The target was a DUF3127 domain-containing protein from an unclassified Chryseobacterium.

Target sequence: MKIRAKLFLYKEGRNKPFESGYRPLFDFGSTSLVSGRITLPLEKKLVYPGEEIKVEIDFISKGYFGKKLKVKEKILFSESKVPLGEIEIIEIL

Starting binder sequence: DYADEILSLLRNKQSSENTPEFIKKLLAFIIEEVERTIKQSDGDPSLLKLVRIALDILEEEIEEYKQMPDGEKQIKKLKKLIKAIKELAA

A model of the two together, with the target as the first chain:
């Protein structure tokens, strides 16, 4: 399952930037977090703390997203339990 | 560290003569995704994150075999691997 989203990496979310292929955990409000792979636009090499960017996110799972899989929904992402940033769903592809 | 533990489990299973070919191919994909995740982690990767990546791949593979008329045998083998990975997180 793939979405297009507006991603915001919190200023204090990471100590270093991330590149295309980064796979954090996403909280769709179900009983478990879901991993998703972030693909940056071709011209963007790194996302720095405090930046906002439009990305594509690929989820291996095809279900278990509950009511939060919809346009305009805000989803938190993390490397563990503490959120590092958020996405806003623009389009479900 | 957690990266060494999960990679050791996955690589040992991949190299075992008793591991079916479809599991070996799946383990290759899981190992690649875990390695990529470790490379991009900020500090030491959490066991929760590494285990979740492996489980996402394995659980989806089970769902695909559920759609097959003769997939039960493969599902049993995938569930054994899931159990071993979950025990690392316990």
């Amino acid at each position: 399952m793939k979405i297009r989203a507006k991603l915001f990496l919190y200023k204090e979310g990471r100590n270093k930037p991330f590149e295309s292929g980064y796979r954090p955990l996403f909280d769709f409000g179900s009983t478990s977090l879901v991993s998703g792979r972030i693909t940056l636009p071709l011209e963007k090499k790194l996302v720095y703390p405090g930046e906002e960017i439009k990305v594509e996110i690929d989820f291996i799972s095809k279900g278990y997203f509950g009511k939060k899989l919809k346009v305009k929904e805000k989803i938190l992402f993390s490397e563990s339990k503490v959120p590092l940033g958020e996405i806003e769903i623009i389009e479900i592809l | 560290d957690y990266a060494d533990e999960i990679l050791s489990l996955l690589r040992n299973k991949q190299s075992s003569e008793n591991t079916p070919e479809f599991i070996k191919k799946l383990l290759a994909f899981i190992i690649e995704e875990v390695e990529r995740t470790i490379k991009q982690s900020d500090g030491d990767p959490s066991l929760l994150k590494l285990v979740r990546i492996a489980l996402d791949i394995l659980e989806e593979e089970i769902e695909e075999y559920k759609q097959m008329p003769d997939g039960e045998k493969q599902i049993k083998k995938l569930k054994k691997l899931i159990k071993a990975i979950k025990e690392l997180a316990a």

All structures and binding outcomes described here were predicted by computation, and none was measured.

## Round 1: Q40M/D56E/E64I

With Q40M/D56E/E64I, the modelled complex seemed more loosely bound than with the starting design. The replacements made binder positions 40 (helix 2) and 64 (helix 3) hydrophobic and lengthened the acid at 56 (helix 3). Neither binder could be placed reliably on the target, so no contact could explain the difference, and the starting design was kept.

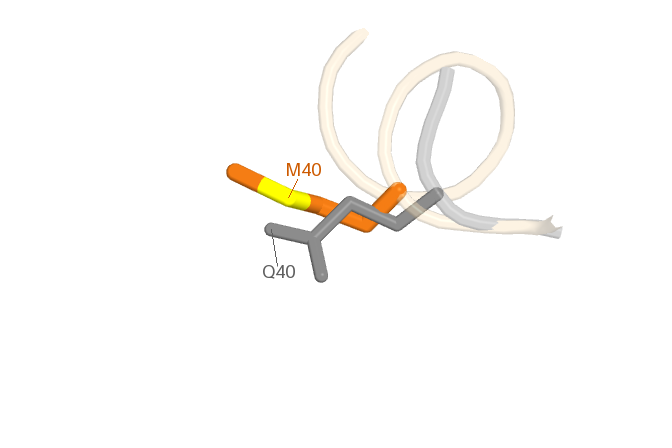
Q40M, with the old binder laid onto the new pose and no target residue near enough to draw; close-ups show old side chains in gray, new ones in orange and target residues in blue. Each close-up shows one of several predicted models, with close polar atoms joined by dashes; some don't hold up in repeat predictions, and the text doesn't count them.

## Round 2: E33D/S41L/E60K

The E33D/S41L/E60K variant was predicted to bind less tightly than the starting design. It shortened an acid in helix 2, put leucine in the following loop and reversed a charge in helix 3. Its position on the target was again uncertain, leaving the loss unexplained, and it was discarded.

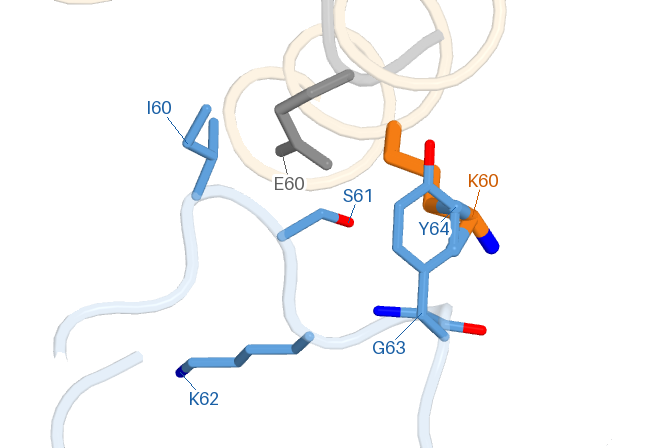
E60K, with target I60, S61, K62, G63 and Y64.

## Round 3: K49W

With K49W, the binder was expected to bind far more tightly, and for the first time it took up a well-defined pose. The new tryptophan in helix 3 lay against target Y22, R23, P24, L25 and E79 and hydrogen-bonded to the R23 backbone. A broad, rigid indole can cover such a patch while donating a hydrogen bond from its ring nitrogen, which probably made it a better anchor than the flexible, charged lysine. This variant became the best design so far.

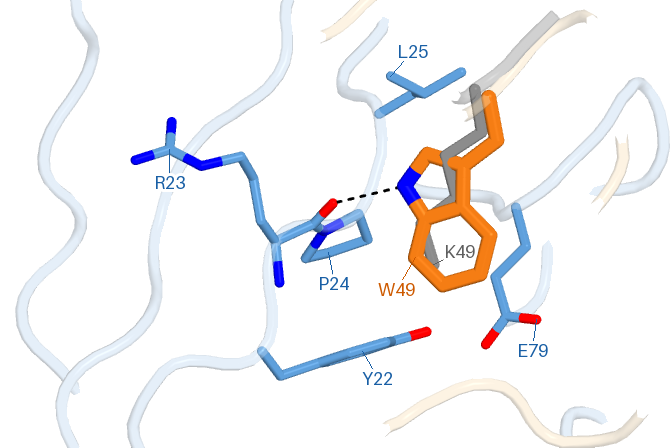
K49W, with target Y22, R23, P24, L25 and E79.

## Round 4: R36E/K39R/R52Q

R36E/K39R/R52Q favored predicted binding, and all three replacements were carried forward. In binder helix 2, R36 had rested on target G21, near the like charge of target R37; E36 removed that pairing and only grazed target S20 and G21. Binder K39 had brushed target K16, whereas R39 formed a salt bridge with target E19. In helix 3, Q52 kept the arginine's packing on target L25 and L33.

Elsewhere, binder E60 gained contact with target K62, and binder D42 lost a hydrogen bond to the target's K16 backbone. Better charge matching was a plausible cause of the gain, although no replacement was tested alone.

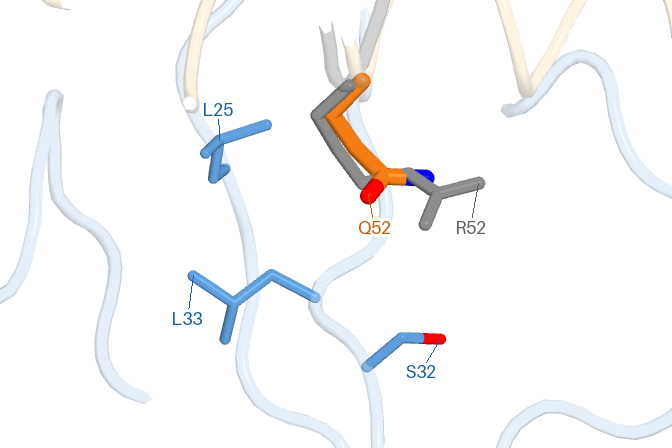
R52Q, with target L25, S32 and L33.

## Round 5: I53V

Under I53V, the predicted interaction was essentially unaffected. Both isoleucine and valine at this helix 3 position packed against target R23, suggesting that the smaller hydrophobic side chain sufficed. The binder retained I53.

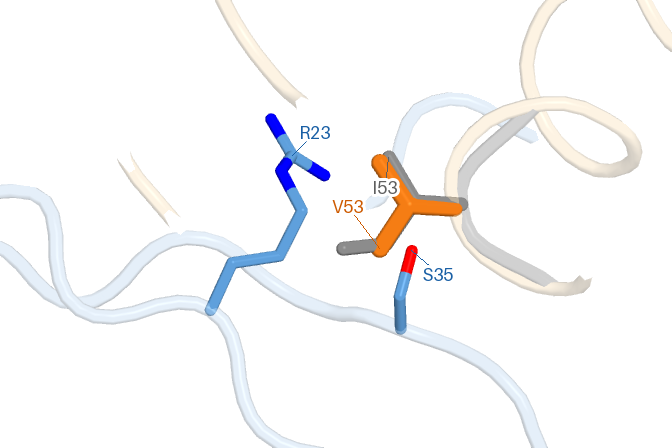
I53V, with target R23 and S35.

## Round 6: I53Q

Computationally, the binder carrying I53Q bound far less favorably than the best design so far, and it was rejected. Glutamine still packed on target R23 and added hydrogen bonds to its side chain and backbone, while binder L48 gained contact with target L25. Those additions may not have repaid the cost of stripping water from a polar amide where a hydrophobic side chain had sat.

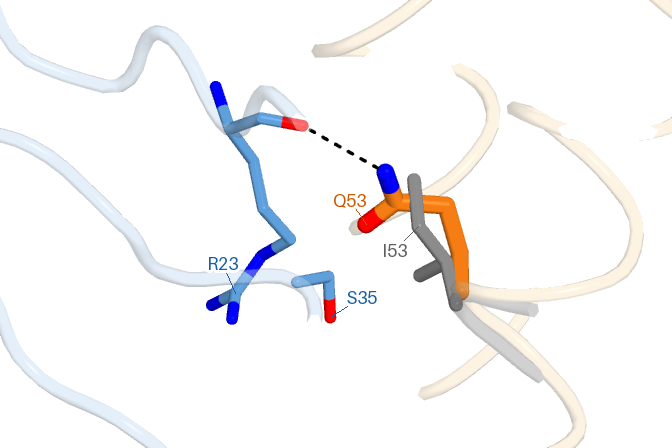
I53Q, with target R23 and S35.

## Round 7: L48R/W49Y/E60L

With L48R/W49Y/E60L, all in helix 3, the modelled complex seemed more loosely bound. R48 lost the leucine's contact with target S80. Y49 preserved most of the tryptophan's interactions, including the hydrogen bond to the target's R23 backbone, but no longer reached target Y22. Binder L60 still touched target I60 and K62 but lost the glutamate's contact with S61 and its hydrogen bond to the K62 backbone.

Binder D42 gained hydrogen bonds to target K16 and E79, while binder S46 lost its bond to E79. Thinner packing may have caused the decline, but no single replacement could be blamed, and none was kept.

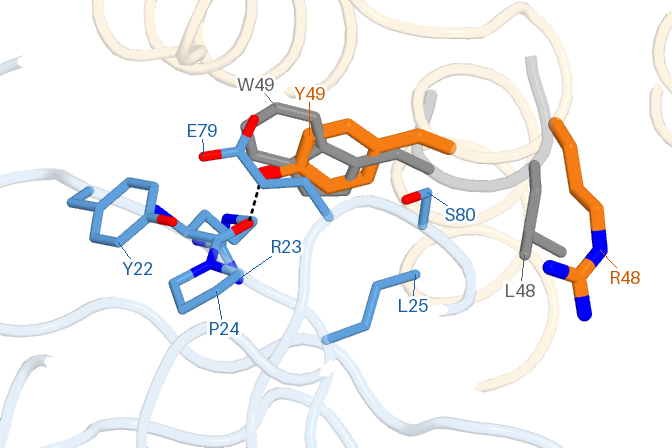
W49Y and L48R, with target Y22, R23, P24, L25, E79 and S80.

## Round 8: E61G/K66E/Q67A

The E61G/K66E/Q67A variant was predicted to bind about as tightly as the best design so far and was not adopted. These helix 3 positions had no lasting contact with the target before or after, consistent with the neutral result. Binder E33 gained packing on target R23, binder D42 traded contact with target R14 for a hydrogen bond to N15, and binder E60 left target K62.

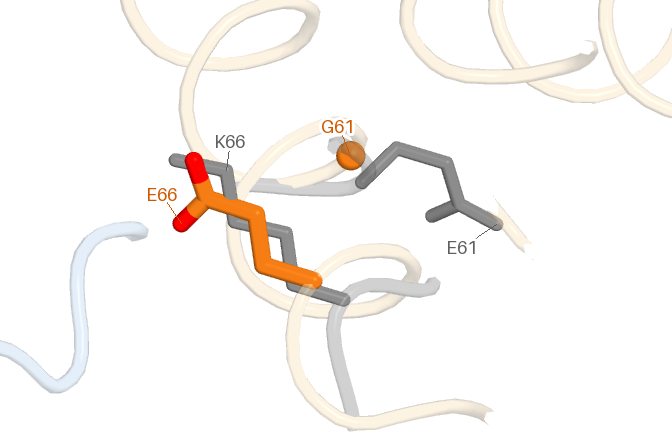
E61G and K66E, with no target residue near enough to draw.

## Round 9: E36D/I53V/D56N

With E36D/I53V/D56N, the binder was expected to bind far less tightly, and the variant was dropped. Binder D36 formed a salt bridge with target R37, where E36 had only skimmed S20 and G21, and V53 still packed on target R23. Binder D56 had hydrogen-bonded to both the backbone and the side chain of target S35, but N56 kept only the backbone bond. Binder D42 gained a hydrogen bond to the target's K16 backbone.

Since I53V alone had been neutral, suspicion fell on the other replacements. A carboxylate may have suited the serine hydroxyl better than an amide, though D56N was not isolated.

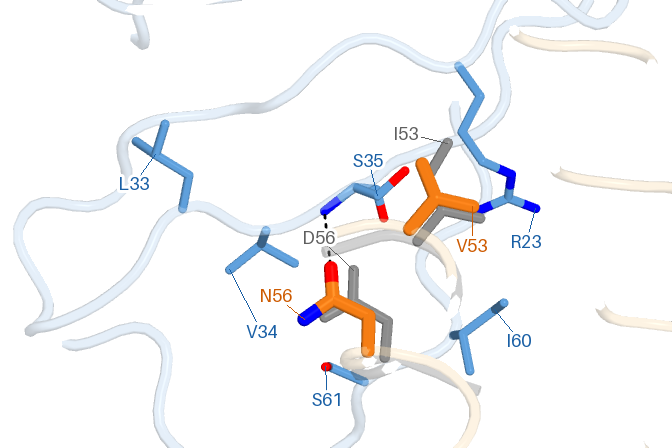
D56N and I53V, with target R23, L33, V34, S35, I60 and S61.

## Round 10: Q40E

Q40E strongly disfavored predicted binding and was rejected. At the end of binder helix 2, Q40 had packed on target E19 and Y22 and hydrogen-bonded to the backbones of E19 and S20. Glutamate kept the packing and a main-chain bond to target R14, but lost the bonds to E19 and S20, probably because it lacks the amide's hydrogen donor. It also brought a negative charge close to target E19, whose salt bridge with binder R39 disappeared. A new bridge between binder E36 and target R37 evidently did not compensate.

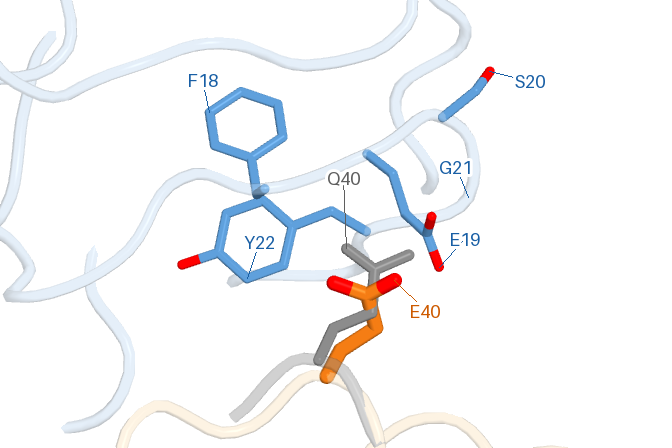
Q40E, with target F18, E19, S20, G21 and Y22.

## Round 11: Q40P/S41E/L48S

Under Q40P/S41E/L48S, the predicted interaction was strongly disfavored, and the binder no longer had a reliable pose. Previously, binder Q40 had engaged target R14, E19, S20 and Y22, the S41 main chain had hydrogen-bonded to target K16, and L48 had rested on target S80. Proline lacks glutamine's amide and could have distorted the end of the helix, while serine offers little hydrophobic surface. The individual effects could not be separated, and the variant was discarded.

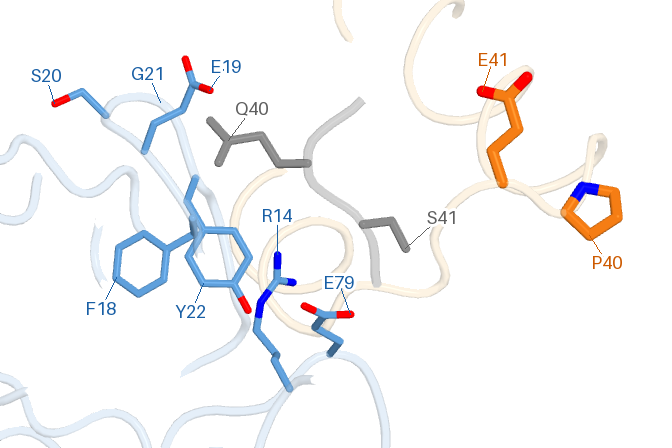
Q40P and S41E, with the variant laid onto the earlier design's pose, beside target R14, F18, E19, S20, G21, Y22 and E79.

## Round 12: I57M

Computationally, the binder carrying I57M bound less favorably, so I57 was retained. Either side chain packed from helix 3 against target I60, although with methionine binder E60 lost contact with target K62. That contact had also vanished in round 8 without penalty, so the contacts explained little. The stiffer, branched isoleucine may simply have fitted better.

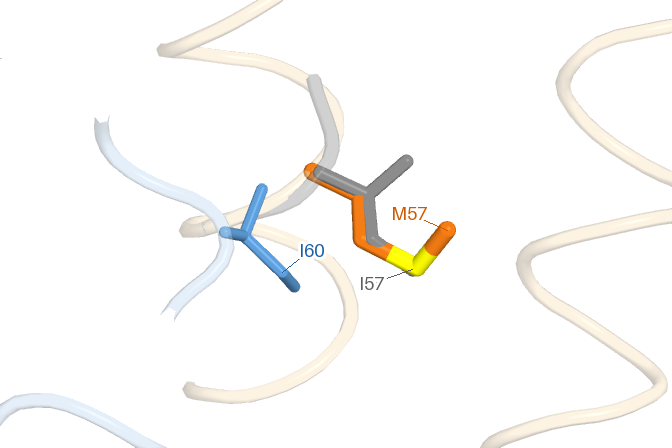
I57M, with target I60.

## Round 13: I53T

With I53T, the modelled complex seemed far more loosely bound, and the replacement was not kept. Threonine still lay against target R23, while binder D42 gained a hydrogen bond to the target's K16 backbone and binder L48 reached target L25. Threonine resembles the tolerated valine in shape but has a hydroxyl in place of a methyl. Together with I53Q, this suggested that position 53 needed a nonpolar surface against the arginine.

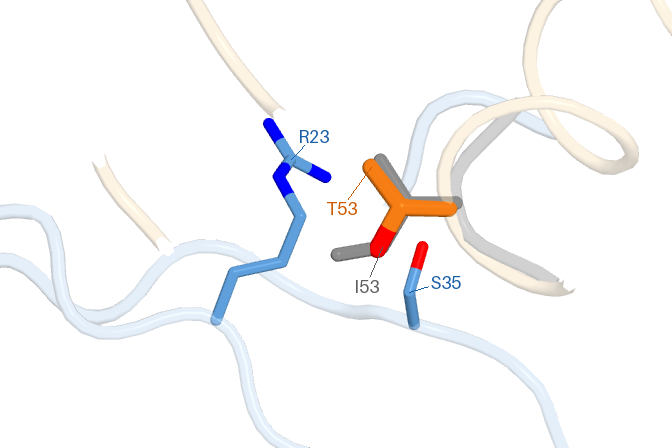
I53T, with target R23 and S35.

## Round 14: E33R/Q52V/I53T

The E33R/Q52V/I53T variant was predicted to bind far less tightly and was set aside. In binder helix 2, E33 had formed a salt bridge with target R23, whereas R33 packed against it with a like charge. V52 kept contact with target L25 but lost L33, and T53 hardly reached R23. Binder D42 and L48 gained the same contacts as in round 13. Because I53T alone had caused a large predicted loss, any further cost from the other replacements remained uncertain.

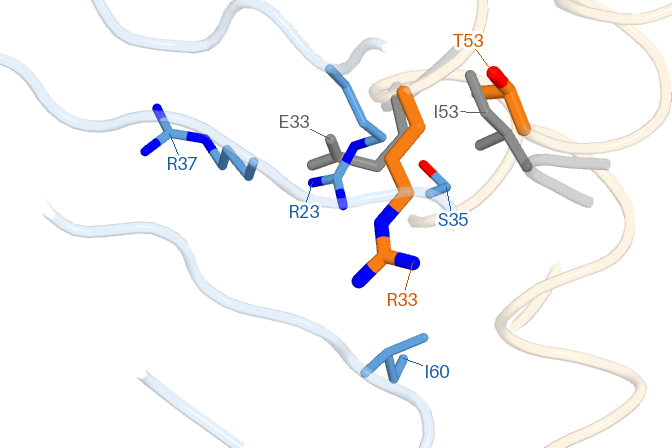
E33R and I53T, with target R23, S35, R37 and I60.

## Round 15: E5K

With E5K, the binder was expected to bind about as tightly as before. Neither residue at this helix 1 position made persistent contact with the target, which probably explained why reversing the charge mattered so little. E5 was retained.

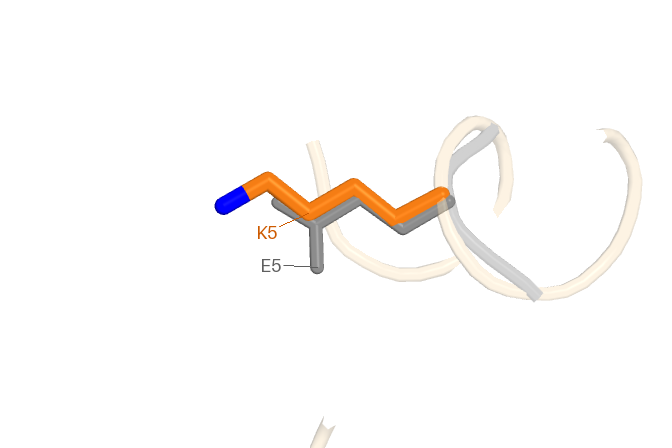
E5K, with no target residue near enough to draw.

## Round 16: D42E/Q52L/E64D

D42E/Q52L/E64D disfavored predicted binding and was not carried forward. In the binder's loop, E42 kept the aspartate's contacts with target R14 and N15 and added packing and a hydrogen bond at K16, to which the main chain of binder R39 also bonded. Binder D64 formed a salt bridge with target K62, which E64 had only brushed. L52, however, touched target L25 without reaching L33. That loss, shared with Q52V, may have outweighed the new polar contacts, although neither replacement at 52 was tested alone.

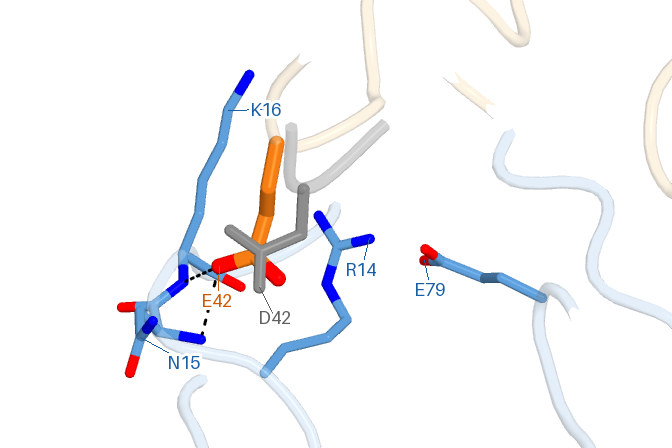
D42E, with target R14, N15, K16 and E79.

## Round 17: D1S/L26V/I62V

Under D1S/L26V/I62V, the predicted interaction was favored, and this variant became the best design so far. These binder positions, at the N-terminus and in helices 2 and 3, had no sustained target contact before or after. Binder D42 lost its packing on target R14, and binder E60 its packing on target K62. The contacts did not explain the gain, which may have reflected a subtle adjustment of the binder's own fold.

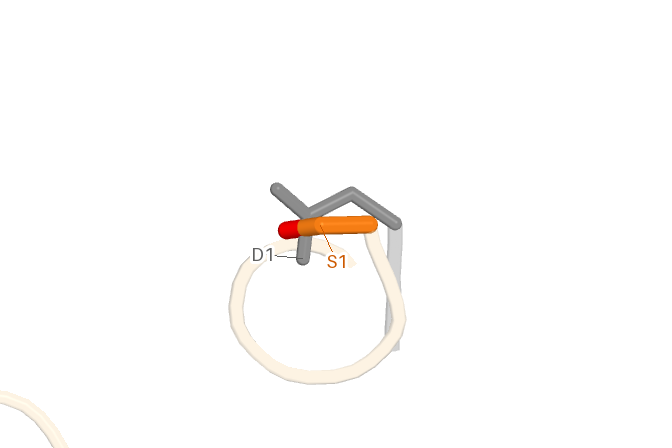
D1S, with no target residue near enough to draw.

## Round 18: I75V

Computationally, the binder carrying I75V bound comparably to the best design so far. The replacement removed a methyl group in helix 4, where neither side chain steadily engaged the target, and it was not adopted.

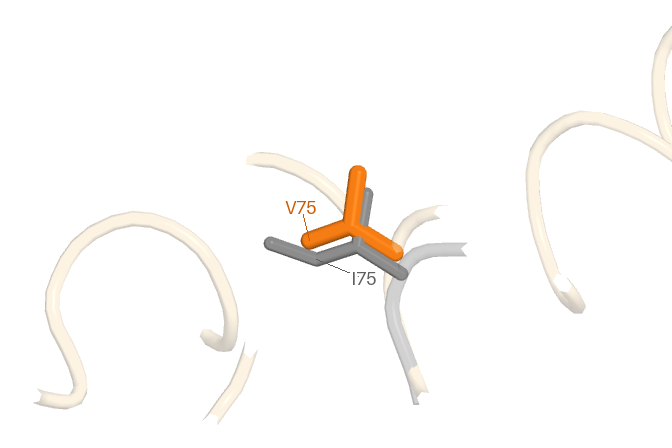
I75V, with no target residue near enough to draw.

## The final design and the target's preferences

The best design overall came from round 17 and carried D1S/L26V/R36E/K39R/K49W/R52Q/I62V. It had a confidently modelled interface and was predicted to bind far more tightly than the starting design.

Final binder sequence: SYADEILSLLRNKQSSENTPEFIKKVLAFIIEEVEETIRQSDGDPSLLWLVQIALDILEEEVEEYKQMPDGEKQIKKLKKLIKAIKELAA

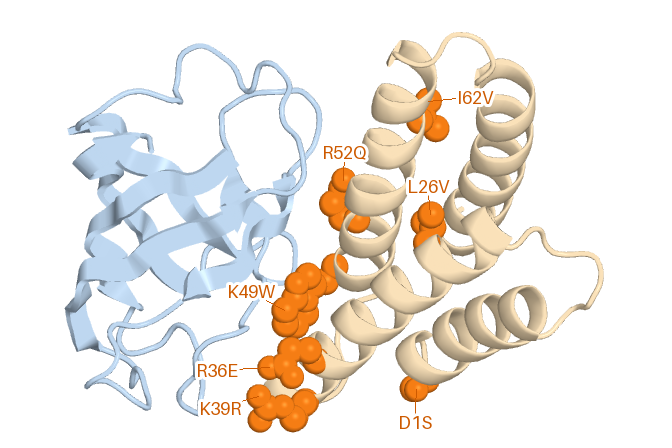
The whole final complex, with the target in pale blue, the binder in pale orange and side chains that differ from the start as orange spheres.

Single replacements gave the clearest lessons. The predictions favored tryptophan at binder position 49, covering target Y22 to L25 and E79 and hydrogen-bonding to the R23 backbone. They also favored nonpolar isoleucine or valine at 53 against target R23, a neutral glutamine at 40 bonding to the backbone of target E19 and S20, and isoleucine over methionine at 57 against target I60.

Combined replacements gave more tentative support to binder D56 at target S35, Q52 spanning target L25 and L33, and L48 against target L25 and S80. The same held for the salt bridges from binder R39 to target E19 and from binder E33 to target R23. Binder S41, D42 and S46 added hydrogen bonds to the target's loops.

The predictions argued most strongly against a polar side chain at binder position 53 and an acid at 40, next to target E19. Extra hydrogen bonds or salt bridges did not rescue variants that disturbed the central contacts, so the favored designs kept hydrophobic packing around target R23 and L25, with matching charges and hydrogen bonds around it.